Student: The target is a DUF7344 domain-containing protein from Natrinema.

Target sequence: MTSQDGSFHTRMQPTRSVPAKLCTDGGEPSLSTNDAFSLLANPTRRYVLEHLRREGAAVKRSVLARHVAARKHDCDPDEVPTDALERAITDLHHFALPPLRANGLVEYSEGVVVLIDEDPTIARLLDAADADTRS

Starting minibinder: DNFWRELRDNEGFDPLLSAFFELAVRGQGRPSSPEMKADFAEIVLEALEAIADADDDDDDDDAFMAQFLAALNNARDAVLAKYA

In silico complex, binder last:
């Protein structure tokens, strides 16, 4: 058995095949309640998903950051202080978007973010949190 | 500014806890009640305070979250046992 499974550079190289996690949601994989709660406990992640759901289309990362900052400061997006916007940009980059992408909920490239799938457990938790915060 | 303070102070946190409990008991075919949700939330918040007070190495958000999720599951089970 001359094993070639240690094709080490191949694993690190860009794949030519379709990424199964990002392109398929065959109705099977859904986040556990624990995993979904862990993601949504972060308010920035909730605000990101809520805004993307409302837009229904791709959103510029800068626009997304402004809306997140506006939600956190309870103000209109055009009234967001510069320092609040900068913090929101940092939070998106380091703490919100990477875990959302890793879990197959969003994709982003070239400064644009899109919702690629809505996990049913995520949706239920979001609806509960959003409905109460709106009142 | 740390993760636990932001989590606790956000006004969406309590509804998120309530939804977590509702989903957990619904998956077991059990109805929930406002009393069960109140007991769940109380147990969870007390546990969260204890975890936050004991955590002087709060650079490890993963460890904090693991303890918190364990507390959520324990609280769920305790409430379900109480209202069996």
């Amino acid at each position: 058995m001359t094993s070639q499974d240690g094709s080490f550079h191949t694993r690190m190289q860009p794949t030519r095949s379709v990424p199964a996690k990002l392109c398929t949601d065959g109705g099977e994989p859904s986040l556990s309640t624990n995993d979904a709660f862990s993601l949504l406990a972060n308010p920035t992640r909730r605000y990101v998903l809520e805004h993307l759901r409302r837009e229904g289309a791709a959103v510029k990362r800068s626009v997304l950051a402004r809306h997140v900052a506006a939600r956190k400061h309870d103000c209109d997006p055009d009234e967001v202080p510069t320092d609040a916007l900068e913090r929101a940009i940092t939070d998106l980059h380091h703490f919100a978007l990477p875990p959302l992408r890793a879990n197959g909920l969003v994709e982003y490239s070239e400064g644009v973010v899109v919702l690629i799938d809505e996990d049913p457990t995520i949706a239920r938790l979001l609806d509960a949190a959003d409905a109460d915060t709106r009142s | 500014d740390n993760f636990w303070r932001e989590l606790r102070d956000n006004e969406g946190f309590d509804p998120l806890l309530s939804a977590f409990f509702e989903l957990a008991v619904r998956g077991q075919g059990r109805p929930s009640s406002p009393e069960m949700k109140a007991d769940f939330a109380e147990i969870v918040l007390e546990a969260l305070e204890a975890i936050a007070d004991a955590d002087d190495d709060d650079d490890d958000d993963d460890a904090f979250m693991a303890q918190f999720l364990a507390a959520l599951n324990n609280a769920r089970d305790a409430v379900l046992a109480k209202y069996a």

Tutor: Every structure and outcome here reflects how a prediction model sees the interface, and none is a laboratory measurement.

Student: What comes of the binder edits N10→D, F20→Y, D61→E and D77→R?

Tutor: This candidate is predicted to bind better and becomes the reference for further edits. D10 turns a hydrogen bond with target R46 into a salt bridge, and the longer E61 reaches target R45 to form another. Y20 keeps the packing against target T33 and F37 and adds a hydrogen bond to N34. R77 makes no lasting contact. No single edit can take the credit.

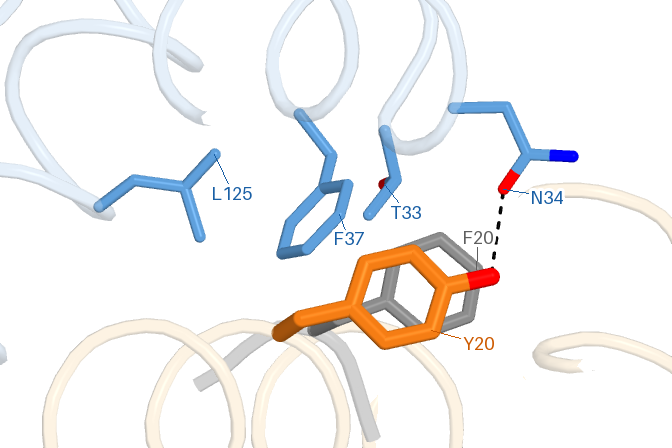
F20→Y beside target T33, N34 and F37, with the old side chain gray, the new one orange and target residues blue. The close-ups each come from a single predicted structure, whose polar contacts are dashed; the text goes by what most predictions agree on, which may be fewer bonds.

Student: What about F3→Q, Y20→R, R26→W and L69→H?

Tutor: The candidate ranks far worse and cannot be placed reliably on the target. In the reference, F3 lies against target A41 and N42, Y20 against T33, N34 and F37, and L69 against N34. More polar replacements may spoil that packing.

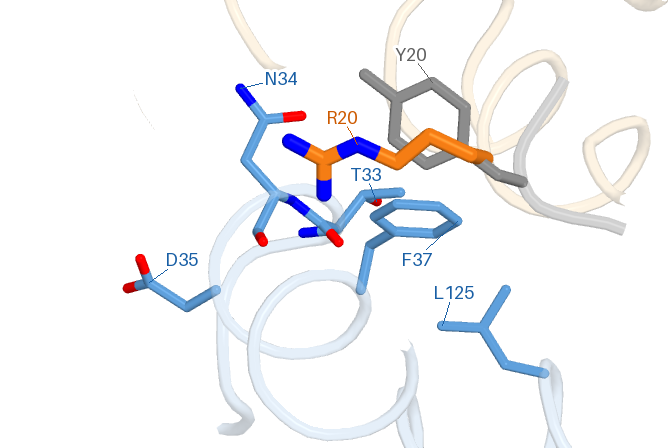
Y20→R, overlaid on the reference pose, near target T33, N34 and F37.

Student: And P15→R, E42→D, L48→V and L72→A?

Tutor: Predicted binding is about the same, so the reference stays. R15 touches target A129 and A131, where proline touched A129 and D132. A72 gives up target F37, while binder positions 42 and 48 have no steady contact either way. Gains and losses could be cancelling.

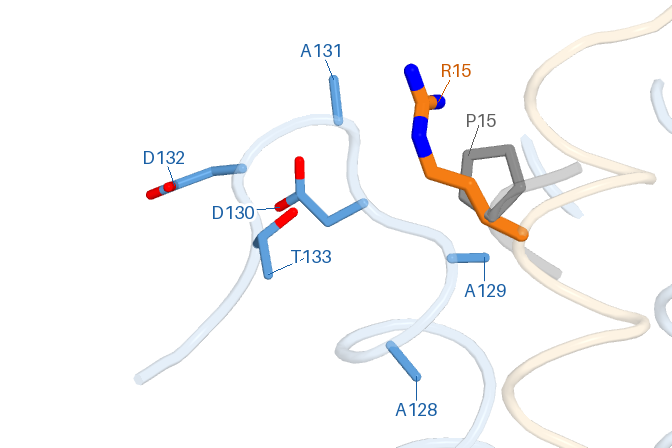
P15→R beside target residues A128 through T133.

Student: What does E61→G do alone?

Tutor: The modelled interaction gets weaker. Glycine has no side chain to pair with target R45, and binder F3 also loses target A41. The salt bridge seems useful, though glycine may loosen the binder's fourth helix too.

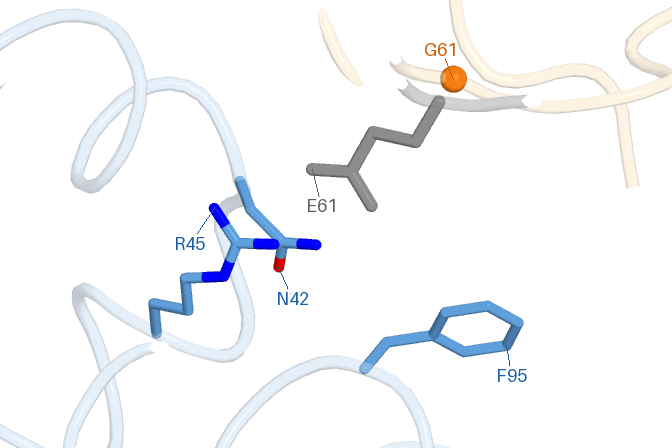
E61→G near target N42, R45 and F95.

Student: How does D10→I fare?

Tutor: It is expected to reduce affinity sharply, and no dependable pose emerges. From its loop, D10 pairs with target R46, hydrogen-bonds to Y47 and rests on P43. Isoleucine can make neither polar interaction, which probably explains the loss.

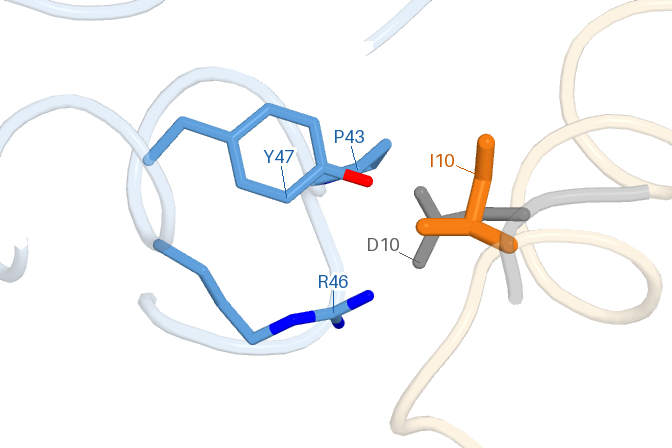
D10→I near target P43, R46 and Y47.

Student: Suppose L16→Y comes with F68→M?

Tutor: That pair ranks far worse. In the second helix, Y16 keeps leucine's contacts with target F37, L40 and L125, adding R46 and hydrogen bonds to the backbone of A36 and F37. M68 still meets target F37, though binder F3 loses target A41. These contacts hardly explain the drop; tyrosine may be too bulky or polar for this hydrophobic patch.

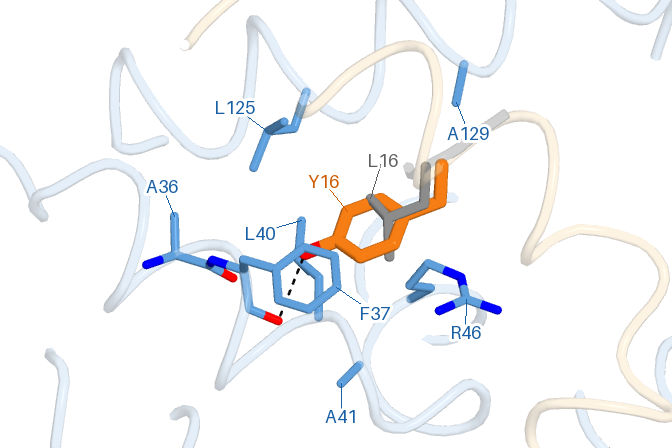
L16→Y among target A36, F37, L40, R46 and L125.

Student: What about F3→A with D10→E?

Tutor: This candidate is predicted to bind much worse. A3 no longer reaches target A41 and N42. E10 keeps target P43 and Y47 but loses the R46 salt bridge, suggesting that length matters as well as charge. Binder E6 also loses its bridge to target K72. Either edit could be responsible.

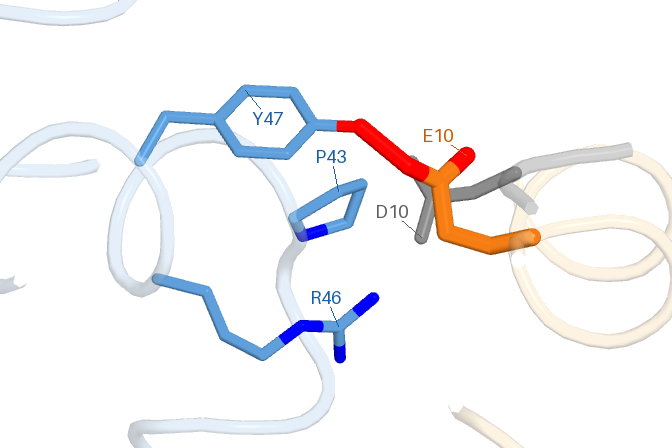
D10→E beside target P43, R46 and Y47.

Student: And F68→W?

Tutor: The modelled interaction gets much weaker. Tryptophan lies against target F37 as phenylalanine does, and binder L16 even gains target R46, so the contacts offer no explanation. Perhaps the larger ring crowds its neighbours.

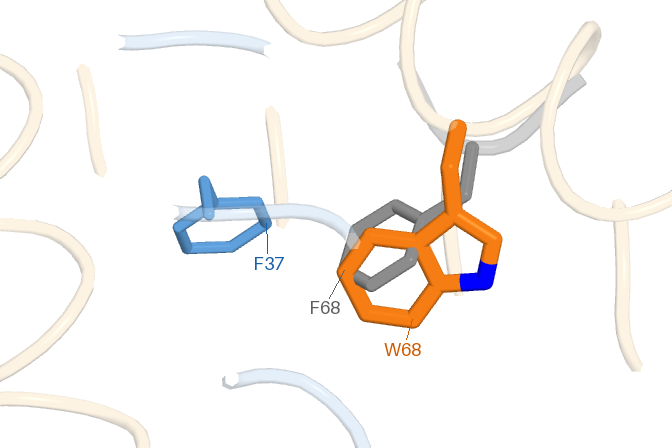
F68→W next to target F37.

Student: What happens with G12→A and D58→P?

Tutor: Together they are expected to enhance affinity, and both enter the reference. G12 only grazed target R46, whereas A12 rests on target A129. Binder L16 gains target R46, while D10 loses target P43 and Y47 but retains its salt bridge. Position 58 stays out of steady contact. Alanine may stabilize the second helix and proline may stiffen its loop, but their effects cannot be separated.

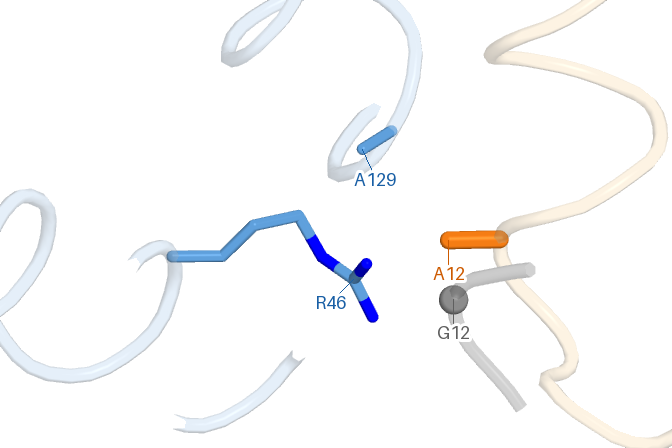
G12→A with target R46 and A129.

Student: How about E61→K?

Tutor: It ranks far worse. The salt bridge to target R45 disappears, and lysine merely brushes target F95. A positive charge near that arginine is probably repelled.

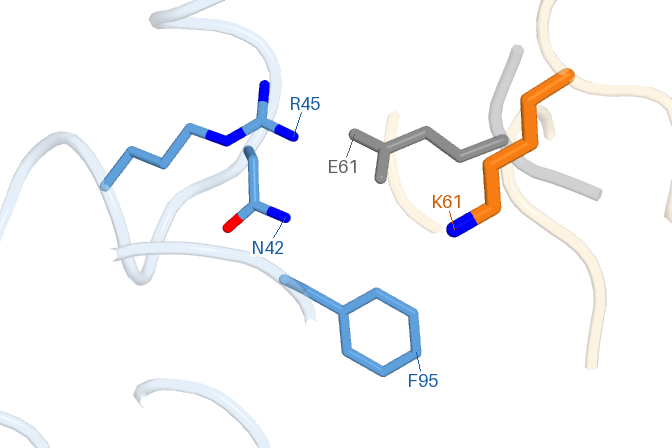
E61→K near target N42, R45 and F95.

Student: What does F68→L do?

Tutor: The modelled interaction gets stronger, making this the reference. Leucine touches target F37 more lightly, and binder N73 loses a hydrogen bond to target N34, so contacts don't account for the gain. Given the tryptophan result, a smaller hydrophobic side chain may simply fit more comfortably.

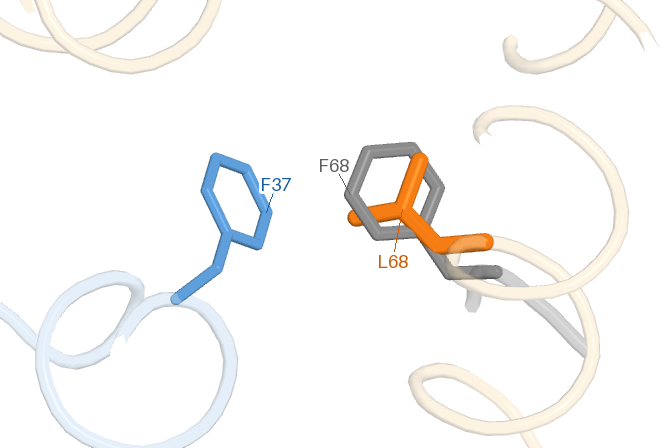
F68→L next to target F37.

Student: And L17→G, A19→T, Y20→F and E61→D together?

Tutor: Predicted binding is far worse, with no trustworthy pose. The edits remove L17's side chain from target F37, delete the Y20 hydroxyl near target N34, and shorten the acid that reaches target R45. A19 only skims target L125 and A128, and threonine adds bulk there. Any of these could contribute.

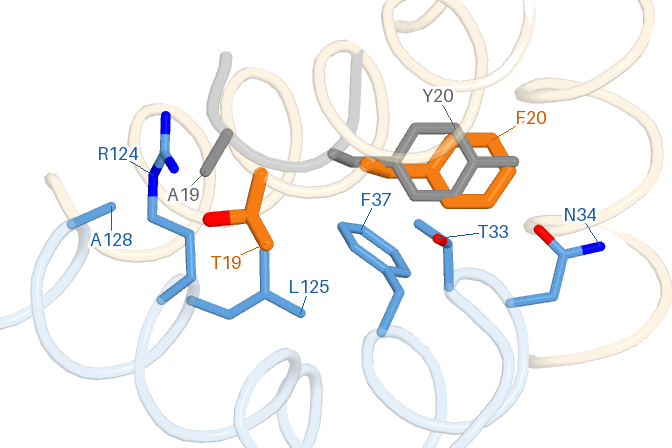
Y20→F and A19→T, overlaid on the reference pose, near target N34, F37, L125 and A128.

Student: What about L16→E?

Tutor: A large loss of affinity is expected, and the binder finds no convincing placement. L16 nestles among target F37, L40, R46, L125 and A129. Burying a charge in such mostly nonpolar surroundings is probably costly, even with an arginine nearby.

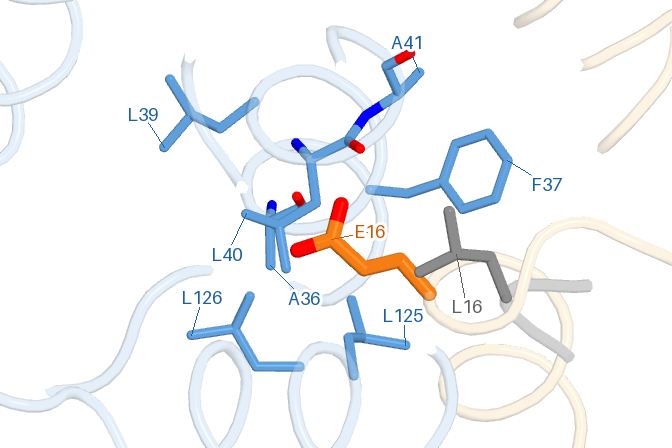
L16→E, overlaid on the reference pose, among target F37, L40 and L125.

Student: How does E61→Y compare?

Tutor: It ranks about level, so E61 stays. Tyrosine trades the salt bridge for light contacts with target S38, A41, N42 and R45. These may compensate in a way that glycine and lysine cannot.

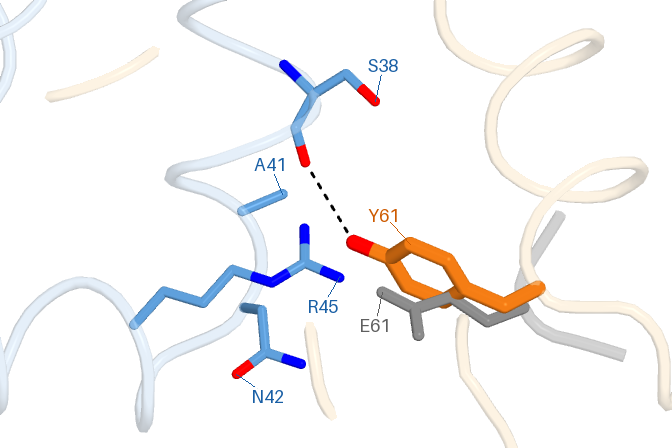
E61→Y beside target S38, A41, N42 and R45.

Student: And L69→W?

Tutor: Expected affinity hardly changes, and the reference keeps leucine. Tryptophan retains target N34, adds F37 and hydrogen-bonds to S38. However, binder L16 loses target R46 and A129, and binder L23 loses target T33, possibly offsetting the gain.

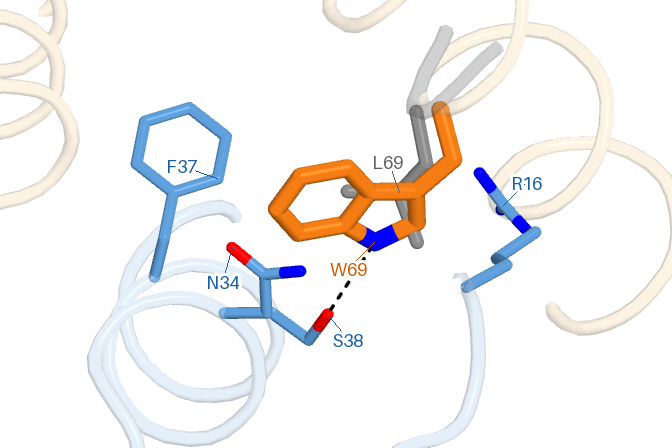
L69→W near target N34, F37 and S38, with the reference binder overlaid on the new pose.

Student: What does P15→R do by itself?

Tutor: It is predicted to bind better and joins the reference. Proline rested on target A128. Arginine hydrogen-bonds to the backbone of target A128 and A129, lies against A129 and A131, and forms a salt bridge with D132. That apparently outweighs binder L7 losing target A41 and binder L16 losing target R46 and A129. The earlier candidate with R15 lacked this bridge and differed at several other positions, which may have hidden the benefit.

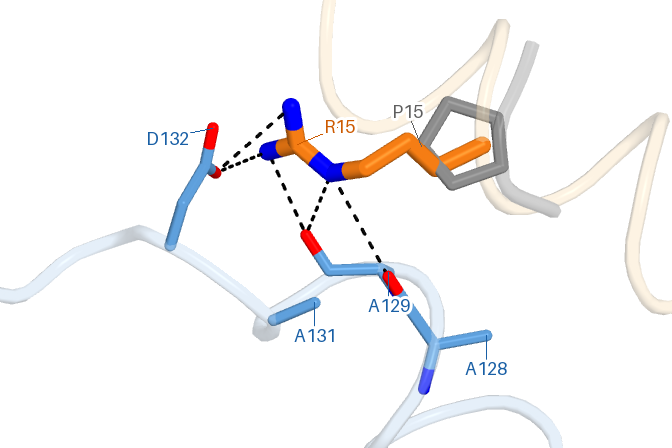
P15→R with target A128, A129, A131 and D132.

Student: Which design ranks best overall?

Tutor: This last candidate, which ranks far better than the start. It carries N10→D, G12→A, P15→R, F20→Y, D58→P, D61→E, F68→L and D77→R.

Final sequence: DNFWRELRDDEAFDRLLSAYFELAVRGQGRPSSPEMKADFAEIVLEALEAIADADDDPDDEDAFMAQLLAALNNARRAVLAKYA

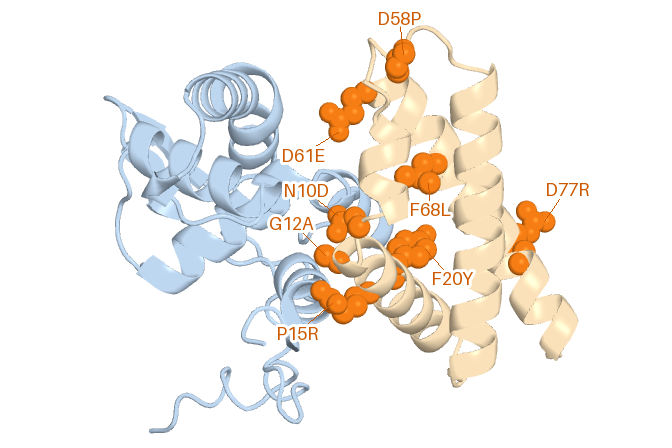
The final complex, with the target pale blue, the binder pale orange and side chains that differ from the start as orange spheres.

Student: So what does this target want from a binder?

Tutor: The predictions favor a hydrophobic centre around target F37, supplied by binder F13, L16, L17, Y20, L68 and L72. L16 also covers target L40 and L125, and Y20 hydrogen-bonds to target N34. Around that centre they favor complementary charges: aspartate at binder position 10 for target R46, arginine at 15 for target D132, and glutamate at 61 for target R45, although tyrosine there does about as well. Alanine at 12 and proline at 58 are favored as a pair.

They argue against a buried acid at binder position 16, isoleucine at 10, tryptophan at 68, and lysine or glycine at 61. Fit appears to matter more than bulk, since extra contacts alone do not ensure better predicted binding.